An isoleucine on a strand near the end of the target chain lay at the heart of this site, surrounded by hydrophobic binder side chains. The target was a DUF3846 domain-containing protein from Micromonospora, and the binder was a 90-residue minibinder. All structures and outcomes here were computed, and none was verified experimentally.

Target sequence: MTYLVIDPDGALHVRDRPPTLDAINAEVGDGGTDRVPLGVNARGFVNDVGHLAGLPRNVVGSLLLMCCGAAHQPYAGPVVVVGWDRHAWDGVEIRSLPPEVLEALRGLHTDIRTVVDGGVPRDRCDPLWVAQVREAAAFVAAADTPTITIRRGLPT

Starting binder: DVLAILRRLRKSKKKIIPYPISLGRDDDGRLYFSSSIRVEADGEIFDINVKFYLPPYVSDSDDDDDEIRLFRRIFRSFLRRLLRFLRRRN

Predicted complex (target, then binder):
């Protein structure tokens, strides 16, 4: 039973335990989880209010999610990636990552880390892809986040 | 502290009224998206105002429509996550 966690500093960890909603909530922390679609066989999870909670921006995790089809936006805090079965017989869609998906995600993470560190990946050296990841990294790193103010109103 | 207030509202029995997203421009000419969420809890009213500035190089011209759509989607995703946070009960 395996799933991935990408820390905000960009490190990837393979968890060797069941990917349950409780496990995902423990990884992403306070405030609950937000599901991020990654195609048919995987899902990402992040903290619902990570930017507001002051969690550090996860450049590598954001790029990995975006490369897998997530919305182009900065994500904060730990990024969790699990397997997903939309046709689950028991109504529970969360699954272990299939070994081939896990290996593909580990390879993608390595290539993203290389580009973020200013290099060119050994196995993914297409200049267009490298340029797109660099542009996305700059966007994720520099993008503003929404600000919140709260006023106590009186009934009118 | 904003997060502390939001956590308190999350625990309360409440009514949540989200308002539509608006595109505005400040005095310096910078574009921003804004929205409000009104929360009624325990006889009190809280207006949660959310603002998201677009990069300074983005204008409201037709040439920047794709950029505006991108940042609108980002803002909407943030609002959706904030609403989900407020609607959950501990």
């Amino acid at each position: 039973m395996t799933y991935l966690v990408i820390d905000p500093d960009g490190a990837l960890h393979v968890r060797d335990r069941p990917p349950t909603l409780d496990a995902i909530n423990a990884e992403v922390g306070d405030g609950g989880t937000d599901r991020v679609p990654l195609g048919v066989n995987a899902r990402g999870f992040v903290n619902d209010v990570g930017h507001l909670a002051g969690l550090p921006r996860n450049v590598v995790g954001s790029l990995l999610l975006m490369c897998c089809g997530a919305a182009h936006q900065p994500y904060a805090g730990p990024v969790v990636v699990v397997g997903w079965d939309r046709h689950a017989w028991d109504g529970v869609e969360i699954r272990s990552l299939p070994p081939e998906v896990l290996e593909a995600l580990r390879g993608l993470h390595t290539d993203i880390r290389t580009v973020v560190d200013g290099g060119v990946p050994r196995d993914r050296c297409d200049p267009l892809w490298v340029a797109q990841v660099r542009e996305a990294a700059a966007f994720v790193a520099a993008a503003d986040t929404p600000t919140i103010t709260i006023r106590r109103g009186l009934p009118t | 502290d904003v997060l502390a207030i939001l956590r308190r509202l999350r625990k309360s029995k409440k009514k949540i009224i989200p308002y539509p997203i608006s595109l505005g421009r400040d005095d310096d000419g910078r574009l921003y998206f804004s929205s409000s969420i009104r929360v009624e809890a325990d006889g009190e009213i809280f207006d949660i105002n959310v603002k998201f500035y677009l990069p300074p190089y983005v204008s409201d011209s037709d040439d920047d429509d794709d950029e505006i759509r991108l940042f609108r989607r980002i803002f909407r995703s943030f609002l959706r996550r904030l609403l989900r946070f407020l609607r959950r009960r501990n």

That isoleucine was target Ile150. The binder's fourth strand paired with the target backbone from Thr147 to Gly153, while its two helices covered the neighboring surface. Each trial altered the current lead, meaning the best binder so far, and was compared with it.

## Trial 1: position 46

Changing phenylalanine 46 to tyrosine, in the fourth strand, left the ranking about the same. The original ring rested against target Ile150, and tyrosine kept that contact while also reaching target Arg152. Either aromatic ring appeared to serve, and the starting design stayed in place.

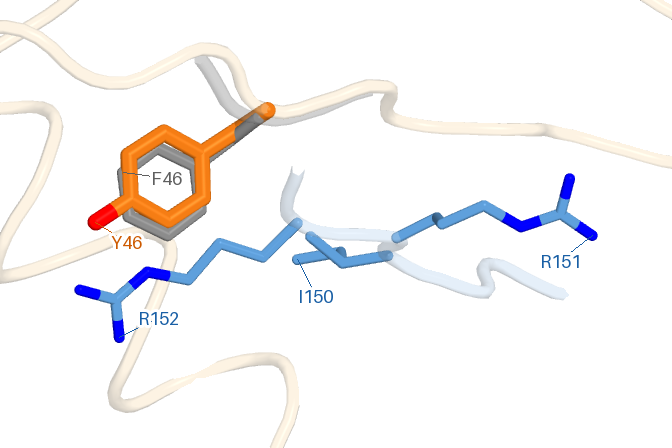
Phenylalanine 46 to tyrosine, with the old side chain in gray, the new one in orange, and target Ile150, Arg151 and Arg152 in blue. The close-ups each come from a single predicted structure, whose polar contacts are dashed; the text goes by what most predictions agree on, which may be fewer bonds.

## Trial 2: position 3

The substitution of leucine 3 to alanine, in the first helix, ranked worse and was dropped. Leucine had nestled against target Leu52 and Ala53. A methyl group may be too short to cover this hydrophobic patch, although the variant could not be placed reliably enough to show it.

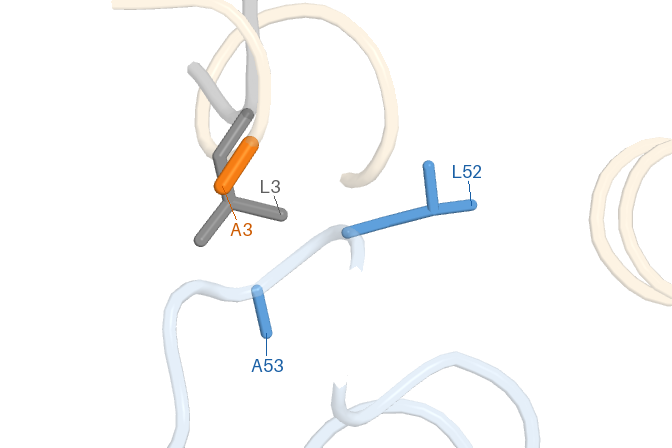
Leucine 3 to alanine, beside target Leu52 and Ala53.

## Trial 3: position 5

Isoleucine 5 to threonine, also in the first helix, made no appreciable difference and was not kept. The smaller, more polar threonine still touched target Ile150, perhaps through its methyl group. Elsewhere, binder Ile45 picked up a contact with target Thr156, without evident benefit.

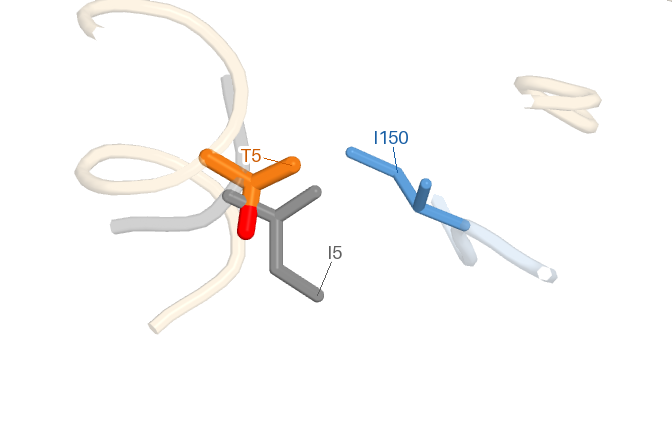
Isoleucine 5 to threonine, next to target Ile150.

## Trial 4: positions 51 and 81

Lysine 51 to phenylalanine in the fourth strand, together with arginine 81 to valine in the second helix, was disfavored by the calculation. Binder Lys51 had hydrogen-bonded through its backbone to target Thr147. Binder Arg81 had lain against target Asp34 and Asp48, forming a salt bridge with Asp34.

The variant had no dependable modelled arrangement and was discarded. Hydrophobic side chains may have suited these polar surroundings poorly, but neither substitution could be blamed alone.

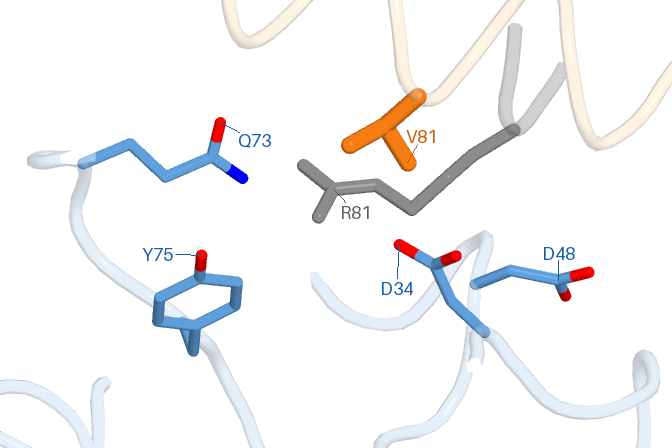
Arginine 81 to valine, with target Asp34, Asp48, Gln73 and Tyr75.

## Trial 5: position 74

With isoleucine 74 to tryptophan, in the second helix, the design ranked far better. Isoleucine had reached only target His72 and Gln73. Tryptophan lay against target His51, Gln73, Pro74, Phe139 and Pro146, and hydrogen-bonded to the backbone of Asp144.

The broad indole probably filled a space between separate stretches of the target chain, while its ring NH offered a donor that isoleucine lacks. Nearby, binder Leu70 met target Phe139, binder Arg81 traded packing against target Asp48 for a hydrogen bond to Gln73, and binder Phe52 lost touch with target Thr145. This design became the current lead.

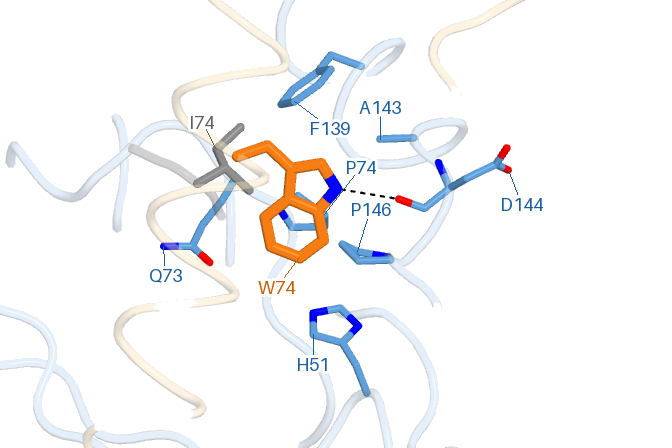
Isoleucine 74 to tryptophan, among target His51, Gln73, Pro74, Phe139, Asp144 and Pro146.

## Trial 6: positions 8 and 71

Arginine 8 to glutamate in the first helix and phenylalanine 71 to histidine in the second were jointly favored by the calculation. Neither residue at position 8 held a lasting target contact, and histidine leaned on target Phe139 as phenylalanine had.

In the starting design, binder Arg8 had been close to target Arg152, so reversing its charge might have eased repulsion. The contacts did not establish this or show which substitution mattered. Both were carried forward.

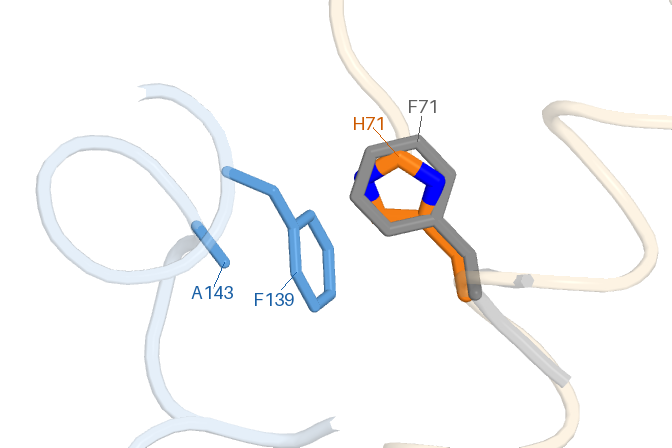
Phenylalanine 71 to histidine, near target Phe139 and Ala143.

## Trial 7: positions 52 and 81

Combining phenylalanine 52 to leucine with arginine 81 to asparagine gave a design that ranked better. On the fourth strand, leucine preserved the packing against target Asp144 and Pro146. On the second helix, arginine had contacted target Tyr75 and formed a salt bridge with Asp34, whereas asparagine merely grazed target Gln73.

That salt bridge was evidently dispensable here, but the contacts did not explain the gain, which belonged to the pair. Both substitutions entered the current lead.

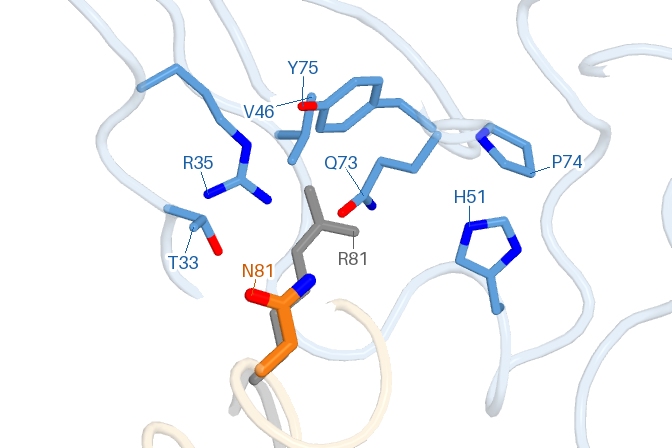
Arginine 81 to asparagine, with target residues including His51, Gln73, Pro74 and Tyr75.

## Trial 8: positions 53 and 73

Tyrosine 53 to lysine in the fourth strand, with arginine 73 to asparagine in the second helix, ranked about level with the current lead. Either residue at position 53 only brushed target Asp144, and position 73 had no persistent partner before or after. Both seemed peripheral, and the pair was set aside.

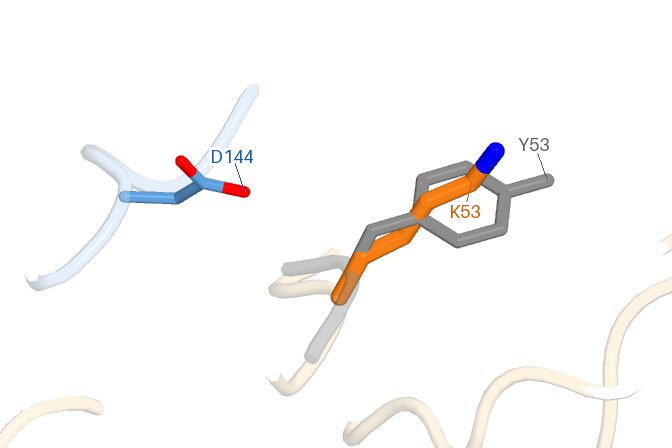
Tyrosine 53 to lysine, near target Asp144.

## Trial 9: positions 55 and 84

After proline 55 to phenylalanine in a loop and arginine 84 to lysine in the second helix, the ranking was essentially unchanged. Position 55 did not settle against the target in either form. Binder Arg84 had no stable contact in the current lead, while lysine formed a salt bridge with target Asp34. Surface ion pairs often gain little over contact with water, which may explain the result. Neither substitution was retained.

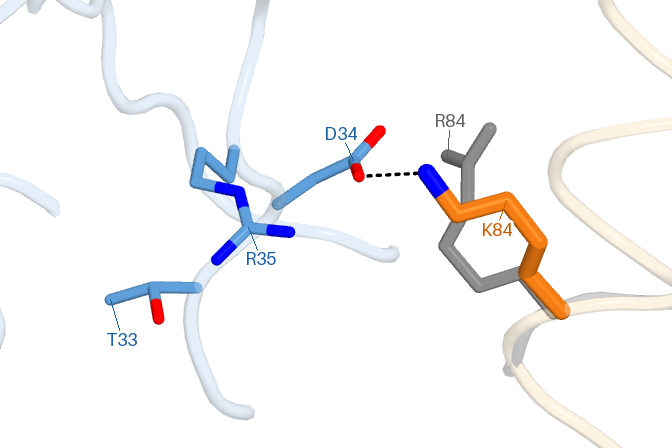
Arginine 84 to lysine, beside target Thr33, Asp34 and Arg35.

## Trial 10: positions 51 and 55

Lysine 51 to glutamine, paired with proline 55 to phenylalanine, was neither favored nor disfavored. Glutamine kept the hydrogen bonds to target Thr147, as was plausible for bonds made by the binder's backbone. The loop phenylalanine now reached target Ala142, but the current lead stood.

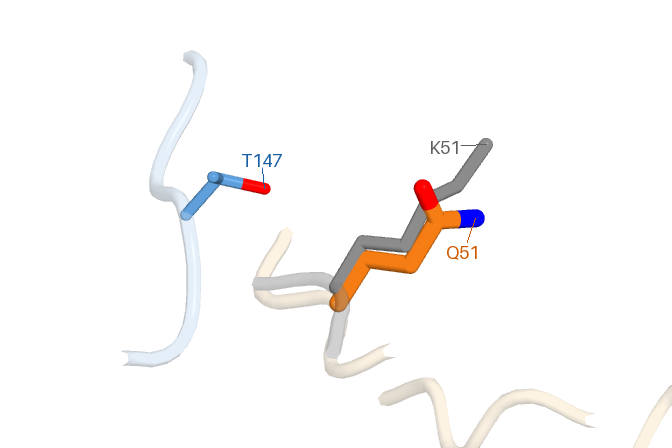
Lysine 51 to glutamine, next to target Thr147.

## Trial 11: position 74

Changing tryptophan 74 to isoleucine ranked far worse. Isoleucine still touched target Gln73 and Phe139, but lost His51, Pro74, Pro146 and the hydrogen bond to the Asp144 backbone. Binder His71 also parted from target Phe139.

New contacts from binder Ile45, Leu52 and Asn81, to target Pro155, Thr145 and Asp34 respectively, did not compensate. This reversal supported the inference that the indole anchored the helix, and tryptophan stayed.

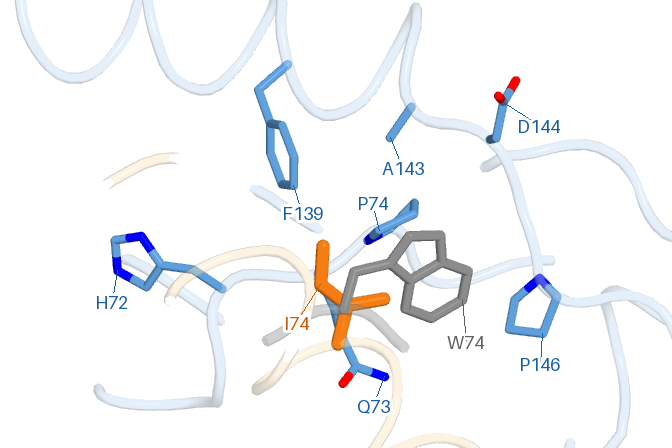
Tryptophan 74 to isoleucine, among target His72, Gln73, Pro74, Phe139, Asp144 and Pro146.

## Trial 12: position 77

Serine 77 to asparagine, in the second helix, ranked much like the current lead and was not adopted. Both small polar side chains hydrogen-bonded to target Gln73, suggesting that they did the same job.

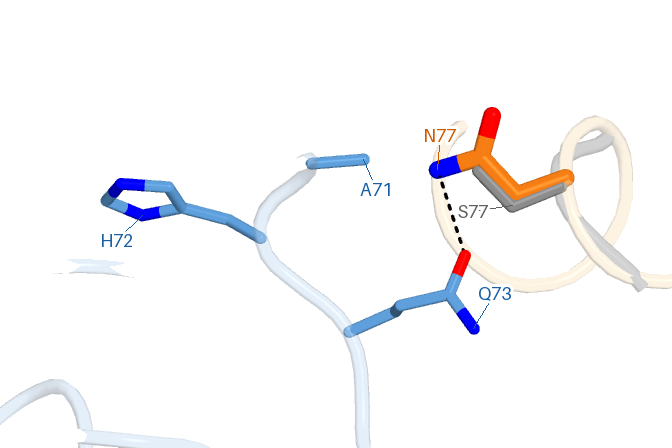
Serine 77 to asparagine, with target Ala71, His72 and Gln73.

## Trial 13: position 53

Tried alone, tyrosine 53 to lysine had no clear effect on the ranking. Ring and charged chain alike made only glancing contact with target Asp144, so lysine apparently found no useful charge pairing. Tyrosine remained.

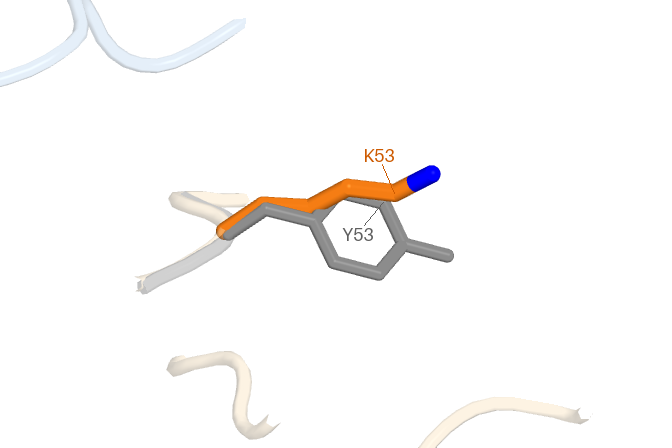
Tyrosine 53 to lysine, with no target residue near enough to draw.

## Trial 14: positions 3 and 55

Leucine 3 to methionine plus proline 55 to phenylalanine came out roughly even with the current lead. Leucine had covered target Val49 and Ala53, while methionine shifted to target Leu52, consistent with this patch accepting a sizeable hydrophobic side chain. The loop phenylalanine lay against target Phe139, Ala142 and Ala143.

Binder Arg80 gained a salt bridge with target Asp34, and binder Asn81 gained hydrogen bonds to target Asp34 and the Asp48 backbone. However, binder Val2 left target Ile150, and binder Trp74 left target Phe139. Gains and losses may have cancelled, and the pair was not kept.

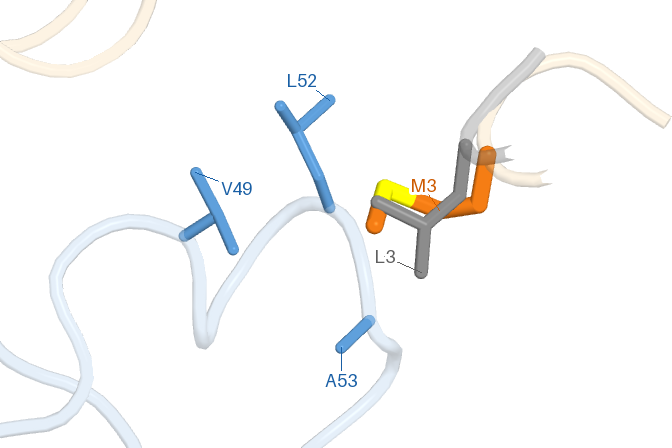
Leucine 3 to methionine, beside target Val49, Leu52 and Ala53.

## Trial 15: positions 53 and 55

Tyrosine 53 to lysine with proline 55 to phenylalanine ranked about the same. Position 53 still skimmed target Asp144, and neither residue at 55 had a consistent partner. Binder Arg73 gained a contact with target His72, but the current lead was not displaced.

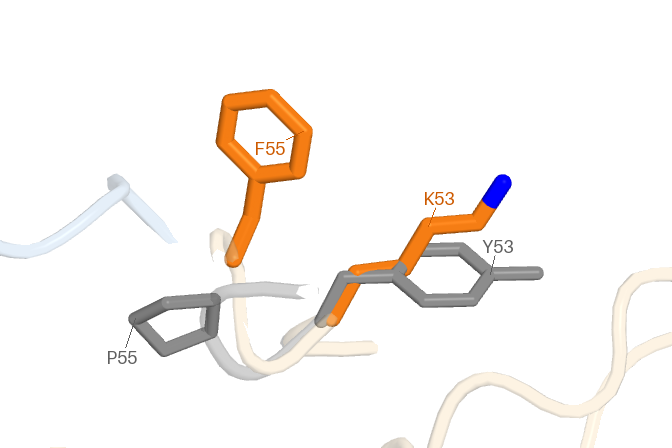
Tyrosine 53 to lysine and proline 55 to phenylalanine, with no target residue close enough to show.

## The final design

The best design came from trial 7. It carried arginine 8 to glutamate, phenylalanine 52 to leucine, phenylalanine 71 to histidine, isoleucine 74 to tryptophan and arginine 81 to asparagine. It ranked far better than the start, and its interface was predicted with confidence.

Final binder: DVLAILRELRKSKKKIIPYPISLGRDDDGRLYFSSSIRVEADGEIFDINVKLYLPPYVSDSDDDDDEIRLHRRWFRSFLRNLLRFLRRRN

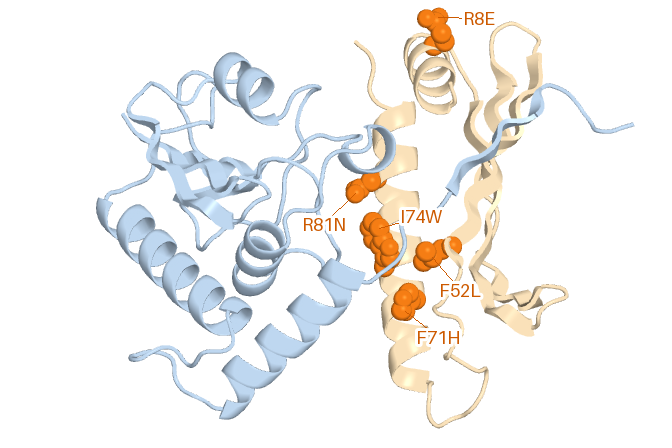
The final complex, with the target in pale blue, the binder in pale orange and the substituted side chains as orange spheres.

## What this target wants

The predictions most clearly favored tryptophan at binder position 74, where it spanned target His51, Pro74, Phe139 and Pro146 and hydrogen-bonded to the Asp144 backbone. The favored designs also kept the strand pairing through binder positions 45, 47, 49 and 51. Around it, hydrophobic binder residues 2, 5, 6, 46 and 48 covered target Ile150, while 50, 78 and 82 covered target Ile148.

Binder position 3 accepted leucine or methionine, 46 either aromatic ring tried, and 77 a small hydrogen-bonding side chain. Binder Glu8 with His71, and Leu52 with Asn81, were favored as pairs. Substitutions at 53 and 55, and added salt bridges to target Asp34, brought no evident gain. The predictions argued against shrinking Trp74 to isoleucine, trimming Leu3 to alanine, or combining Phe51 with Val81 in the binder.